Nanobody mutations against a Rothia acyl carrier protein

Target, an acyl carrier protein from Rothia or one domain of it: MSLDQLKELLASYLPQGSQDLDPFSSIFDAGLDSMGAFLLLDDLAAAGYQIEFTDFVAHPTLQFLREATA

Starting nanobody (VHH): QVQLQESGGGLVQAGGSLRLSCAASGGTARILAMAWFRQAPGKAREFAAGIEWSDGSTDYEDSVKGRFTISRDNAKNTMYLQMNSLKPEDTAVYYCAAMARYYDEEEYLLRYSVYWGKGTQVTVSS

Co-folded model of the target and the binder:
């Protein structure tokens, strides 16, 4: 998925939206909470992208998600 | 390190009820949220219900809304799933998951972790 596609998916999970989200900064610092993380990865699984929760929480960035969904 | 233990699974007839429990123990990590995921035979594991530990806010997968109720007991570090009006399609292994935060004294920073239970089988016969 592109950065723009990932930002669109993330927008509903972030209090300030996703437009200014730096690809290398922690999405948790941008306001993703623990429930949002569960739901985000479940949304990605429904789209066919299997991402281990442990891997995401260790690298919670748009860059990681782009690589994991390539 | 958090350890999760599920219980309450079993065999039940369609229309029946079960209550699952997940007790969290061990370690110094602060639990932030807990959730139930389920995996039916031949299918991917999917989110069923979750609860934020601080404020008790909940979320449900659409197919279980109105039938399943998630709750917590903070004093016991335990999450519950009340499952009513069970259907054969609810047959799955139910996994407890917890997202937790702990302080890494070697790196001087907070870290996040996700823990999983071993699962409890729920079988709903027609």
């Amino acid at each position: 998925m592109s950065l723009d596609q990932l930002k669109e998916l993330l927008a509903s999970y972030l209090p300030q939206g996703s437009q200014d989200l730096d690809p290398f900064s922690s999405i948790f610092d941008a306001g993703l909470d623990s429930m949002g993380a569960f739901l985000l990865l479940d949304d990605l699984a429904a789209a066919g992208y299997q991402i281990e929760f442990t891997d995401f929480v260790a690298h919670p960035t748009l860059q990681f998600l782009r690589e994991a969904t390539a | 390190q958090v350890q999760l233990q599920e219980s309450g699974g079993g065999l039940v007839q369609a229309g029946g009820s079960l209550r699952l429990s997940c007790a969290a123990s061990g370690g110094t990590a602060r639990i932030l949220a807990m959730a139930w995921f389920r995996q039916a035979p031949g299918k991917a594991r999917e989110f069923a219900a979750g609860i934020e530990w601080s404020d008790g806010s909940t979320d449900y997968e659409d197919s279980v809304k109105g039938r399943f109720t998630i709750s917590r007991d903070n004093a016991k570090n335990t999450m519950y799933l009340q499952m009513n009006s069970l259907k054969p399609e609810d047959t799955a292994v139910y996994y407890c998951a917890a997202m937790a935060r702990y302080y890494d004294e070697e790196e001087y920073l907070l870290r996040y972790s996700v823990y999983w239970g071993k699962g409890t089988q729920v079988t709903v016969s027609s």

The site was mostly helical and largely hydrophobic, made up of target Phe28, Ser34, Met35, Ala37, Phe38, Leu39, Asp42, Phe53, Thr54 and Val57, with Asp33 and Gln50 in loops. Residues are numbered sequentially along each chain, not by an antibody scheme. All structures here were modelled, and every binding outcome is a prediction rather than a measurement.

In the starting design, binder Ala35, Phe37, Ala97 and Met99 surrounded target Phe38. Binder Tyr112, Val114 and Trp116 covered target Phe28, Phe53 and Val57 between them, while binder Phe47, Glu52 and Asp59 met target Met35. This design was the first reference, and a variant took over that role only if it was predicted to bind better.

Step 1. The A33L form was predicted to perform far worse against the target than the reference. Binder Ala33, in CDR1, had only grazed target Ser34, Met35 and Phe38, and with leucine there the complex could not be modelled with confidence. The larger, branched side chain probably had no room so close to the target helix.

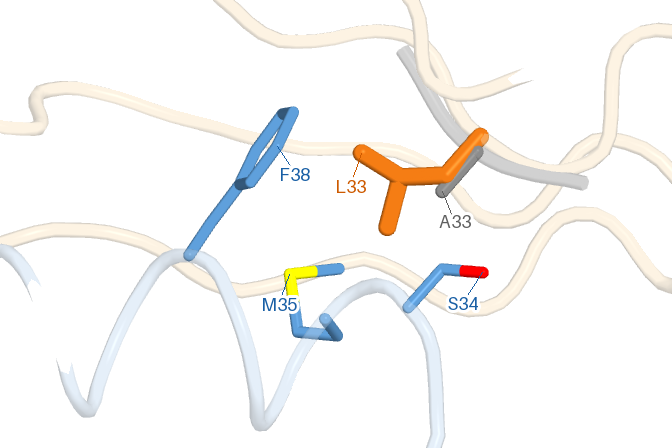
Binder mutation A33L beside target Ser34, Met35 and Phe38, with the old side chain gray, the new one orange and target residues blue. These views use one predicted model apiece and draw its polar contacts as dashes; only those that persist from model to model count as bonds in the text.

Step 2. With A29D and Y112H together, predicted affinity fell. Binder position 29, in CDR1, made no lasting contact as either residue. In CDR3, His112 lay against target Phe28 and Val57 just as Tyr112 had. A smaller, more polar ring may have suited that hydrophobic patch less well, but the contacts did not show why affinity dropped, and neither mutation was tested alone.

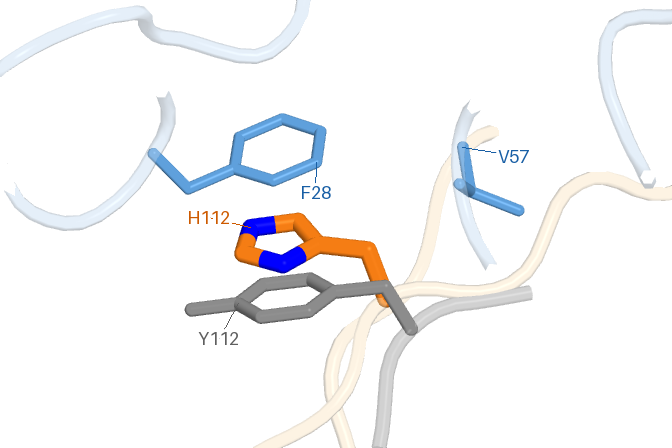
Binder mutation Y112H with target Phe28 and Val57.

Step 3. In the A33G variant, the binder's modelled hold on the target was stronger. Gly33 still brushed target Ser34 and Phe38 but no longer Met35, and binder Phe47 also lost its packing on Met35. However, binder Glu52 in CDR2 gained packing against target Asp33 and hydrogen bonds to both the side chain and backbone of Ser34. Removing the methyl group apparently let the binder settle where Glu52 could make these bonds. A33G was carried forward.

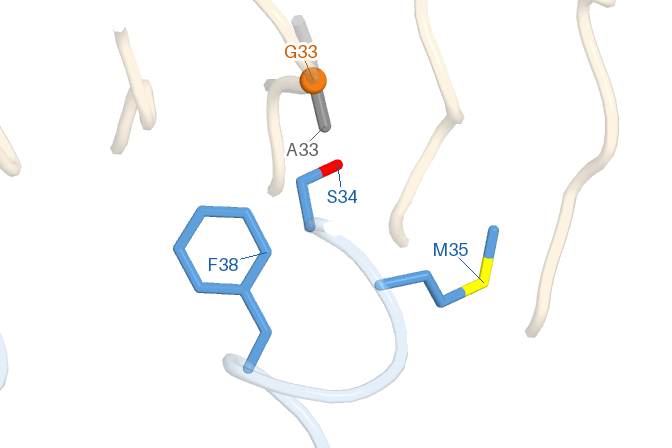
Binder mutation A33G with target Ser34, Met35 and Phe38.

Step 4. The W53V form was predicted to outperform the reference. Neither tryptophan nor valine at this CDR2 position kept in contact with the target, but the adjacent binder Glu52 gained packing on target Ser34 and Met35. The benefit was therefore probably indirect, perhaps a small shift of the loop once the bulky ring was gone. W53V joined A33G in the reference.

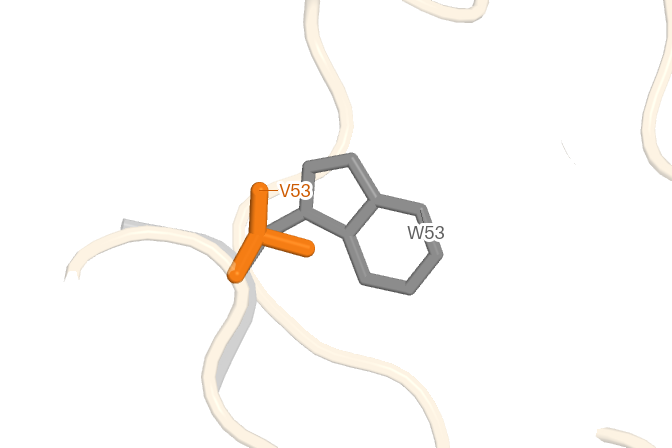
Binder mutation W53V, with no target residue near enough to be drawn.

Step 5. Combining G33A and M99K severely compromised predicted affinity. Binder Met99, in CDR3, had packed against target Phe28, Ser34, Ala37 and Phe38, and the variant gave no reliable binding pose. Lysine would bring a charge into those mostly nonpolar surroundings, a plausible cost, but the methyl group at binder position 33 had returned at the same time.

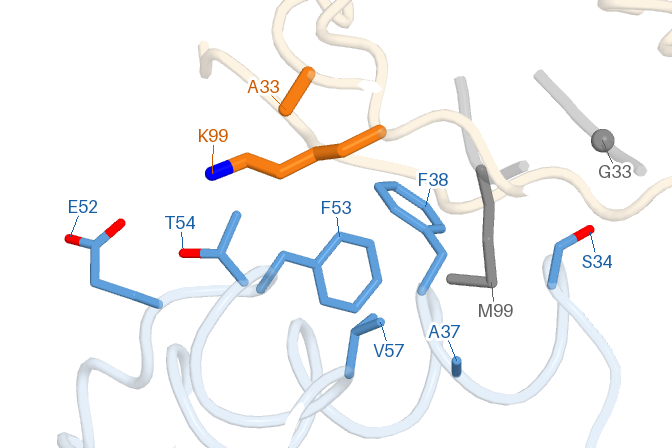
Binder mutations M99K and G33A, with target residues including Ser34, Ala37, Phe38 and Phe53.

Step 6. With E105D, the binder's predicted hold was essentially unchanged. This CDR3 position had no persistent target contact before or after, so shortening the side chain while keeping its charge had little to disturb. The reference kept Glu105.

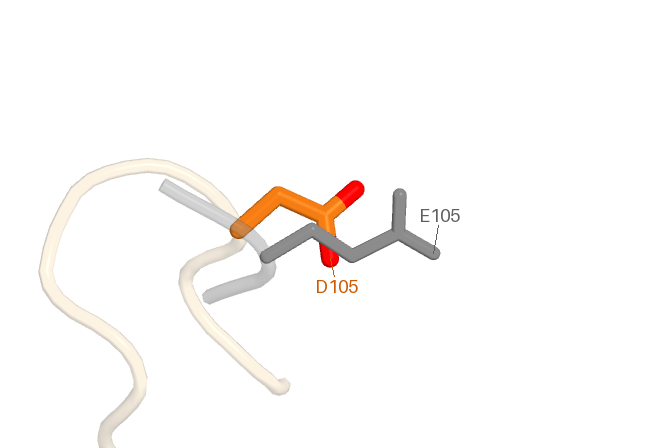
Binder mutation E105D, with no target residue close enough to show.

Step 7. The G50E form fared far worse than the reference in prediction. Binder Gly50, in CDR2, had made only glancing contact with target Met35, and the glutamate variant could not be placed confidently on the target. The new side chain likely crowded Met35, and its charge would be a poor match for that hydrophobic neighbour.

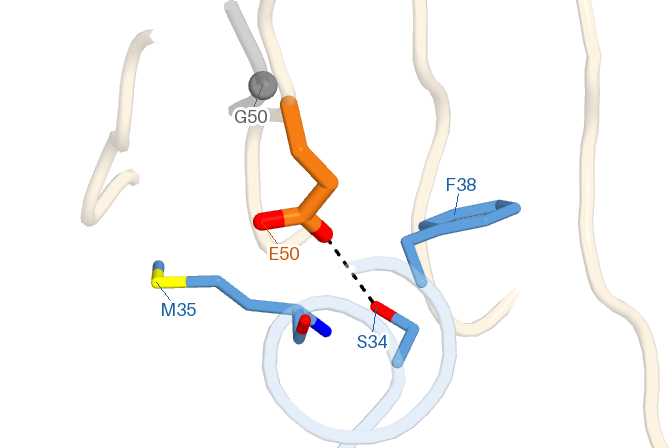
Binder mutation G50E with target Ser34, Met35 and Phe38.

Step 8. Predicted affinity dropped sharply with L32V and E52L, and no dependable pose emerged. Binder Leu32, in CDR1, had merely skimmed target Ser34. Binder Glu52 had packed against target Asp33, Ser34 and Met35, hydrogen bonding to the Ser34 side chain and the backbone of Ser34 and Met35. Leucine removed a negative charge near Asp33, but its side chain could make none of those bonds. Their loss was the likelier cause, although the two mutations were not separated.

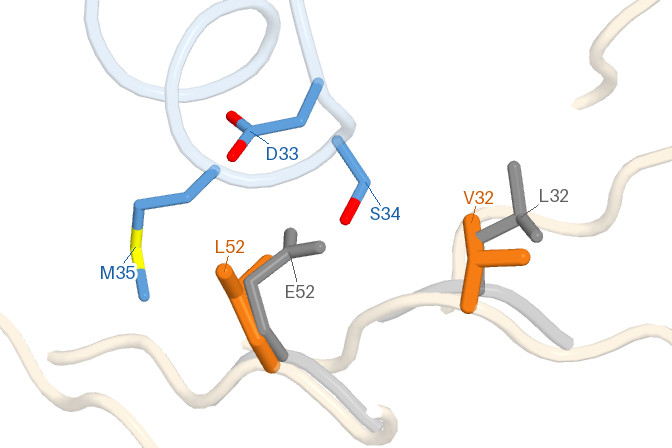
Binder mutations E52L and L32V with target Asp33, Ser34 and Met35.

Step 9. In the variant carrying T58I and D59Y, both in CDR2, the computed hold was stronger. Binder Thr58 had grazed target Met35, whereas Ile58 made no regular contact. Binder Asp59 had packed on Met35 alone, and Tyr59 kept that contact while also reaching target Leu39. An aromatic ring plausibly suited these two hydrophobic residues better than a carboxylate, though the gain could be credited only to the pair. Both mutations entered the reference.

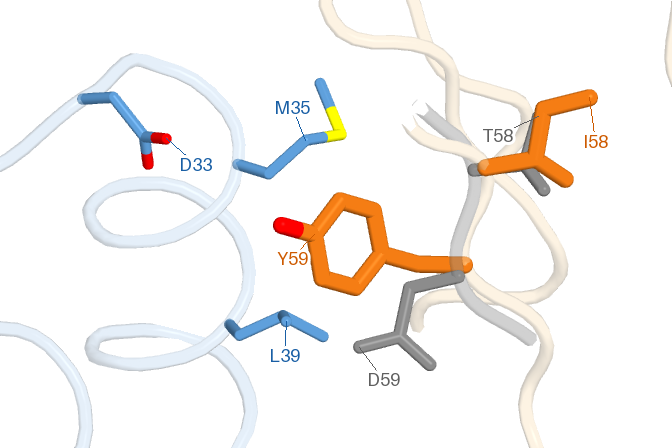
Binder mutations D59Y and T58I with target Asp33, Met35 and Leu39.

Step 10. The form with G33Q and I51V was predicted to perform far below the reference. Binder Gly33 had lain lightly against target Ser34, Met35 and Phe38, and binder Ile51, in CDR2, against Met35. The variant had no trustworthy pose. Crowding by glutamine would echo step 1, but a contribution from the shorter Val51 could not be excluded.

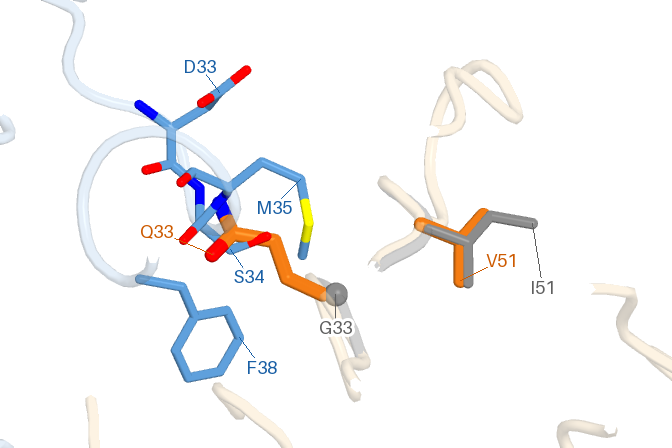
Binder mutations G33Q and I51V, laid onto the reference pose, with target Asp33, Ser34, Met35 and Phe38.

Step 11. E52Y with Y112W greatly reduced predicted affinity, leaving no confident model of the complex. Tyrosine was unlikely to reproduce the hydrogen bonds from binder Glu52 to target Ser34 and Met35, while tryptophan enlarged the binder ring that had rested on target Phe28 and Val57. Either could have been responsible, although this was the second large loss to involve replacing Glu52.

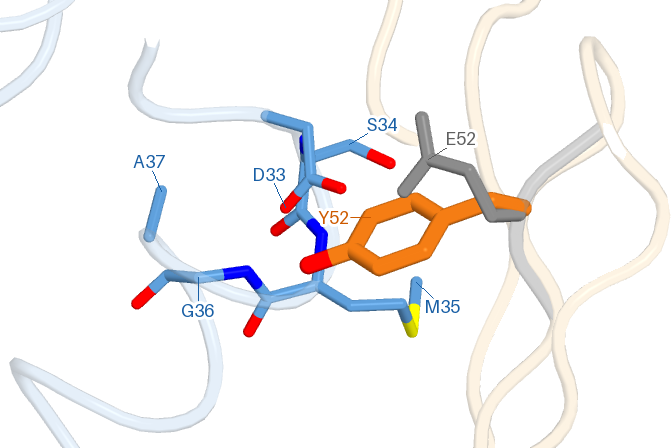
Binder mutation E52Y, laid onto the reference pose, with target residues including Asp33, Ser34 and Met35.

Step 12. In the G50M variant, the predicted hold was much weaker. Binder Met50 packed on target Met35 and Phe38, where glycine had scarcely reached Met35. Yet binder Phe47 lost its packing on those same two residues, and binder Glu52 lost its hydrogen bond to the target Ser34 backbone. The new contacts seemed to displace better ones. Together with step 7, this suggested that position 50 was short of space whether the side chain was charged or not.

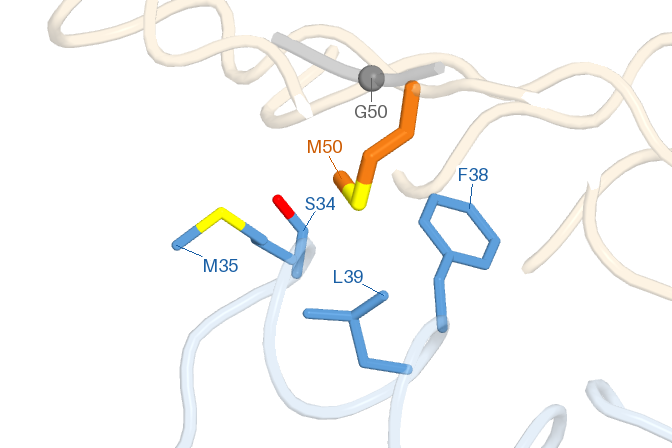
Binder mutation G50M with target Ser34, Met35, Phe38 and Leu39.

Step 13. The form with G33T and G50F was expected to bind far more poorly than the reference. Both binder glycines had sat just against target Met35, with Gly33 also near Ser34 and Phe38, and replacing them left no credible pose. This fitted the crowding inferred at each position, without showing how much each contributed.

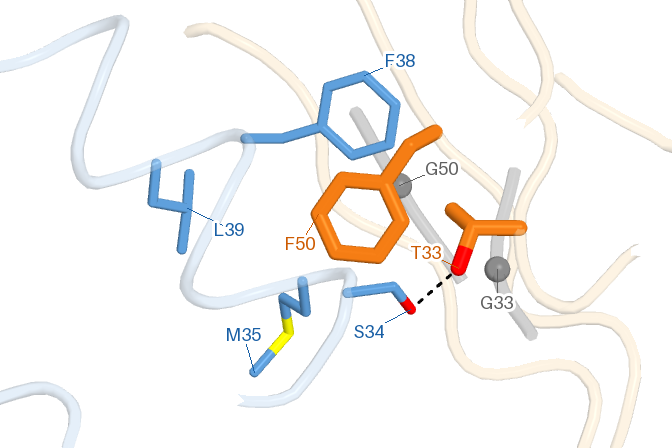
Binder mutations G33T and G50F with target Ser34, Met35, Phe38 and Leu39.

Step 14. G33A alone lowered predicted affinity. Binder Ala33 packed on target Ser34, which glycine had only brushed. In exchange, binder Phe47 lost target Phe38, and binder Glu52 lost both its packing on target Asp33 and its hydrogen bond to the Ser34 backbone. Even a methyl group appeared to hold the surfaces apart, consistent with step 3. This loss was milder than in step 5, which hinted that Lys99 had added its own penalty, although the reference had since changed.

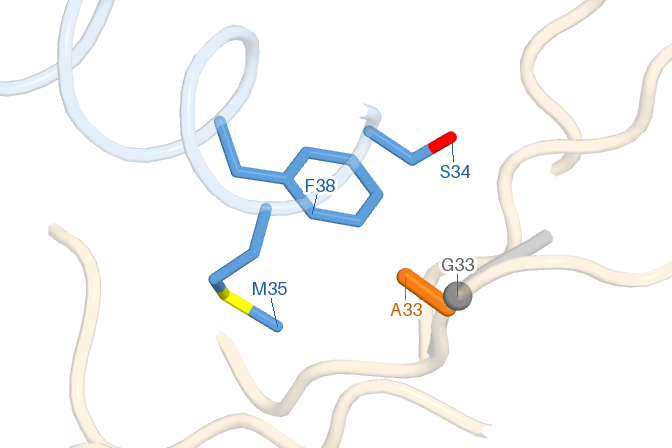
Binder mutation G33A with target Ser34, Met35 and Phe38.

Step 15. With G33E, the modelled hold was far weaker. The light contacts of binder Gly33 with target Ser34, Met35 and Phe38 gave way to an uncertain pose. Glutamate was probably too large, as leucine had been, and it also added negative charge in the region of target Asp33 and binder Glu52.

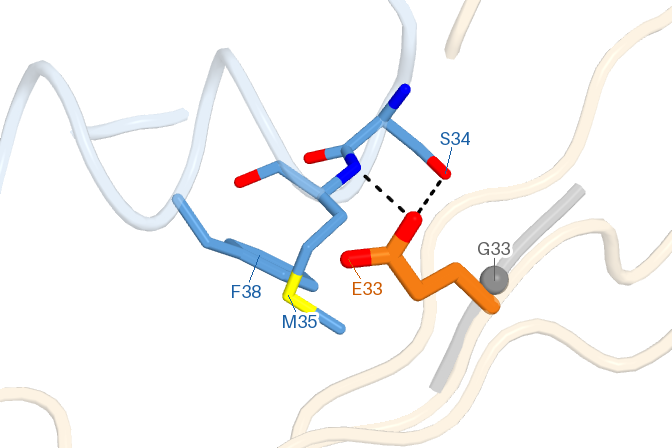
Binder mutation G33E with target Ser34, Met35 and Phe38.

Step 16. The form with L32Y and G33S was predicted to perform worse than the reference. Binder Tyr32 skimmed target Ser34 as leucine had, and binder Ser33 formed a hydrogen bond to it. Binder Tyr112 also gained packing on target Ser34, and binder Val114 on target Thr54. However, the same three Phe47 and Glu52 contacts disappeared as in step 14. That repetition pointed to the side chain at position 33, though Tyr32 may have played a part.

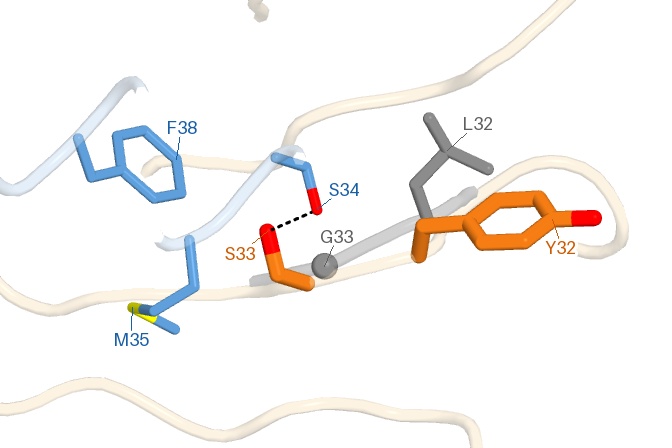
Binder mutations G33S and L32Y with target Ser34, Met35 and Phe38.

The best design was the reference from step 9, carrying A33G, W53V, T58I and D59Y. Its interface was modelled with confidence, and it was predicted to bind far better than the starting nanobody.

Final design: QVQLQESGGGLVQAGGSLRLSCAASGGTARILGMAWFRQAPGKAREFAAGIEVSDGSIYYEDSVKGRFTISRDNAKNTMYLQMNSLKPEDTAVYYCAAMARYYDEEEYLLRYSVYWGKGTQVTVSS

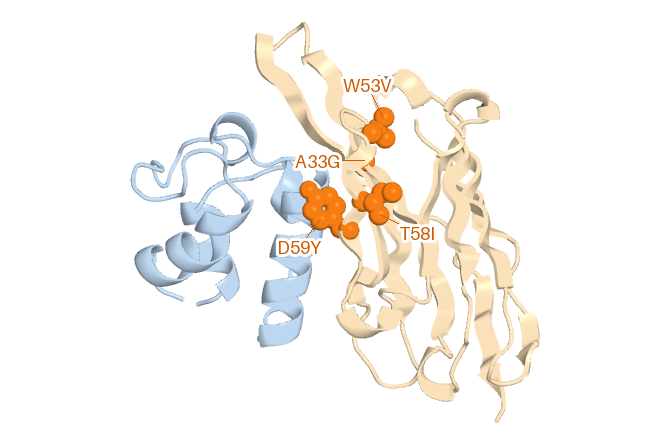
The whole final complex, with the target pale blue, the binder pale orange and the side chains that differ from the start as orange spheres.

Overall, the predictions favored hydrophobic cover over the target's exposed nonpolar residues. Binder Ala35, Phe37, Phe47, Ala97 and Met99 enclosed target Phe38, while binder Tyr112, Val114 and Trp116 covered target Phe28, Phe53 and Val57. Binder Phe47 and Tyr59 lay on target Met35 and Leu39, and the Phe47 backbone hydrogen bonded to target Asp42. Most of these positions were never varied, so their side chains were not shown to be optimal.

Around target Ser34 and Met35, the predictions favored a close fit with a polar anchor: glycine at binder positions 33 and 50, and glutamate at 52 despite the like charge of target Asp33. They also preferred valine to tryptophan at binder position 53, and the Ile58 and Tyr59 pair. They argued against any added side chain at 33 or 50, even one that made new contacts, and, on the weaker evidence of paired mutations, against replacing Glu52 or Tyr112 or putting a charge at 99.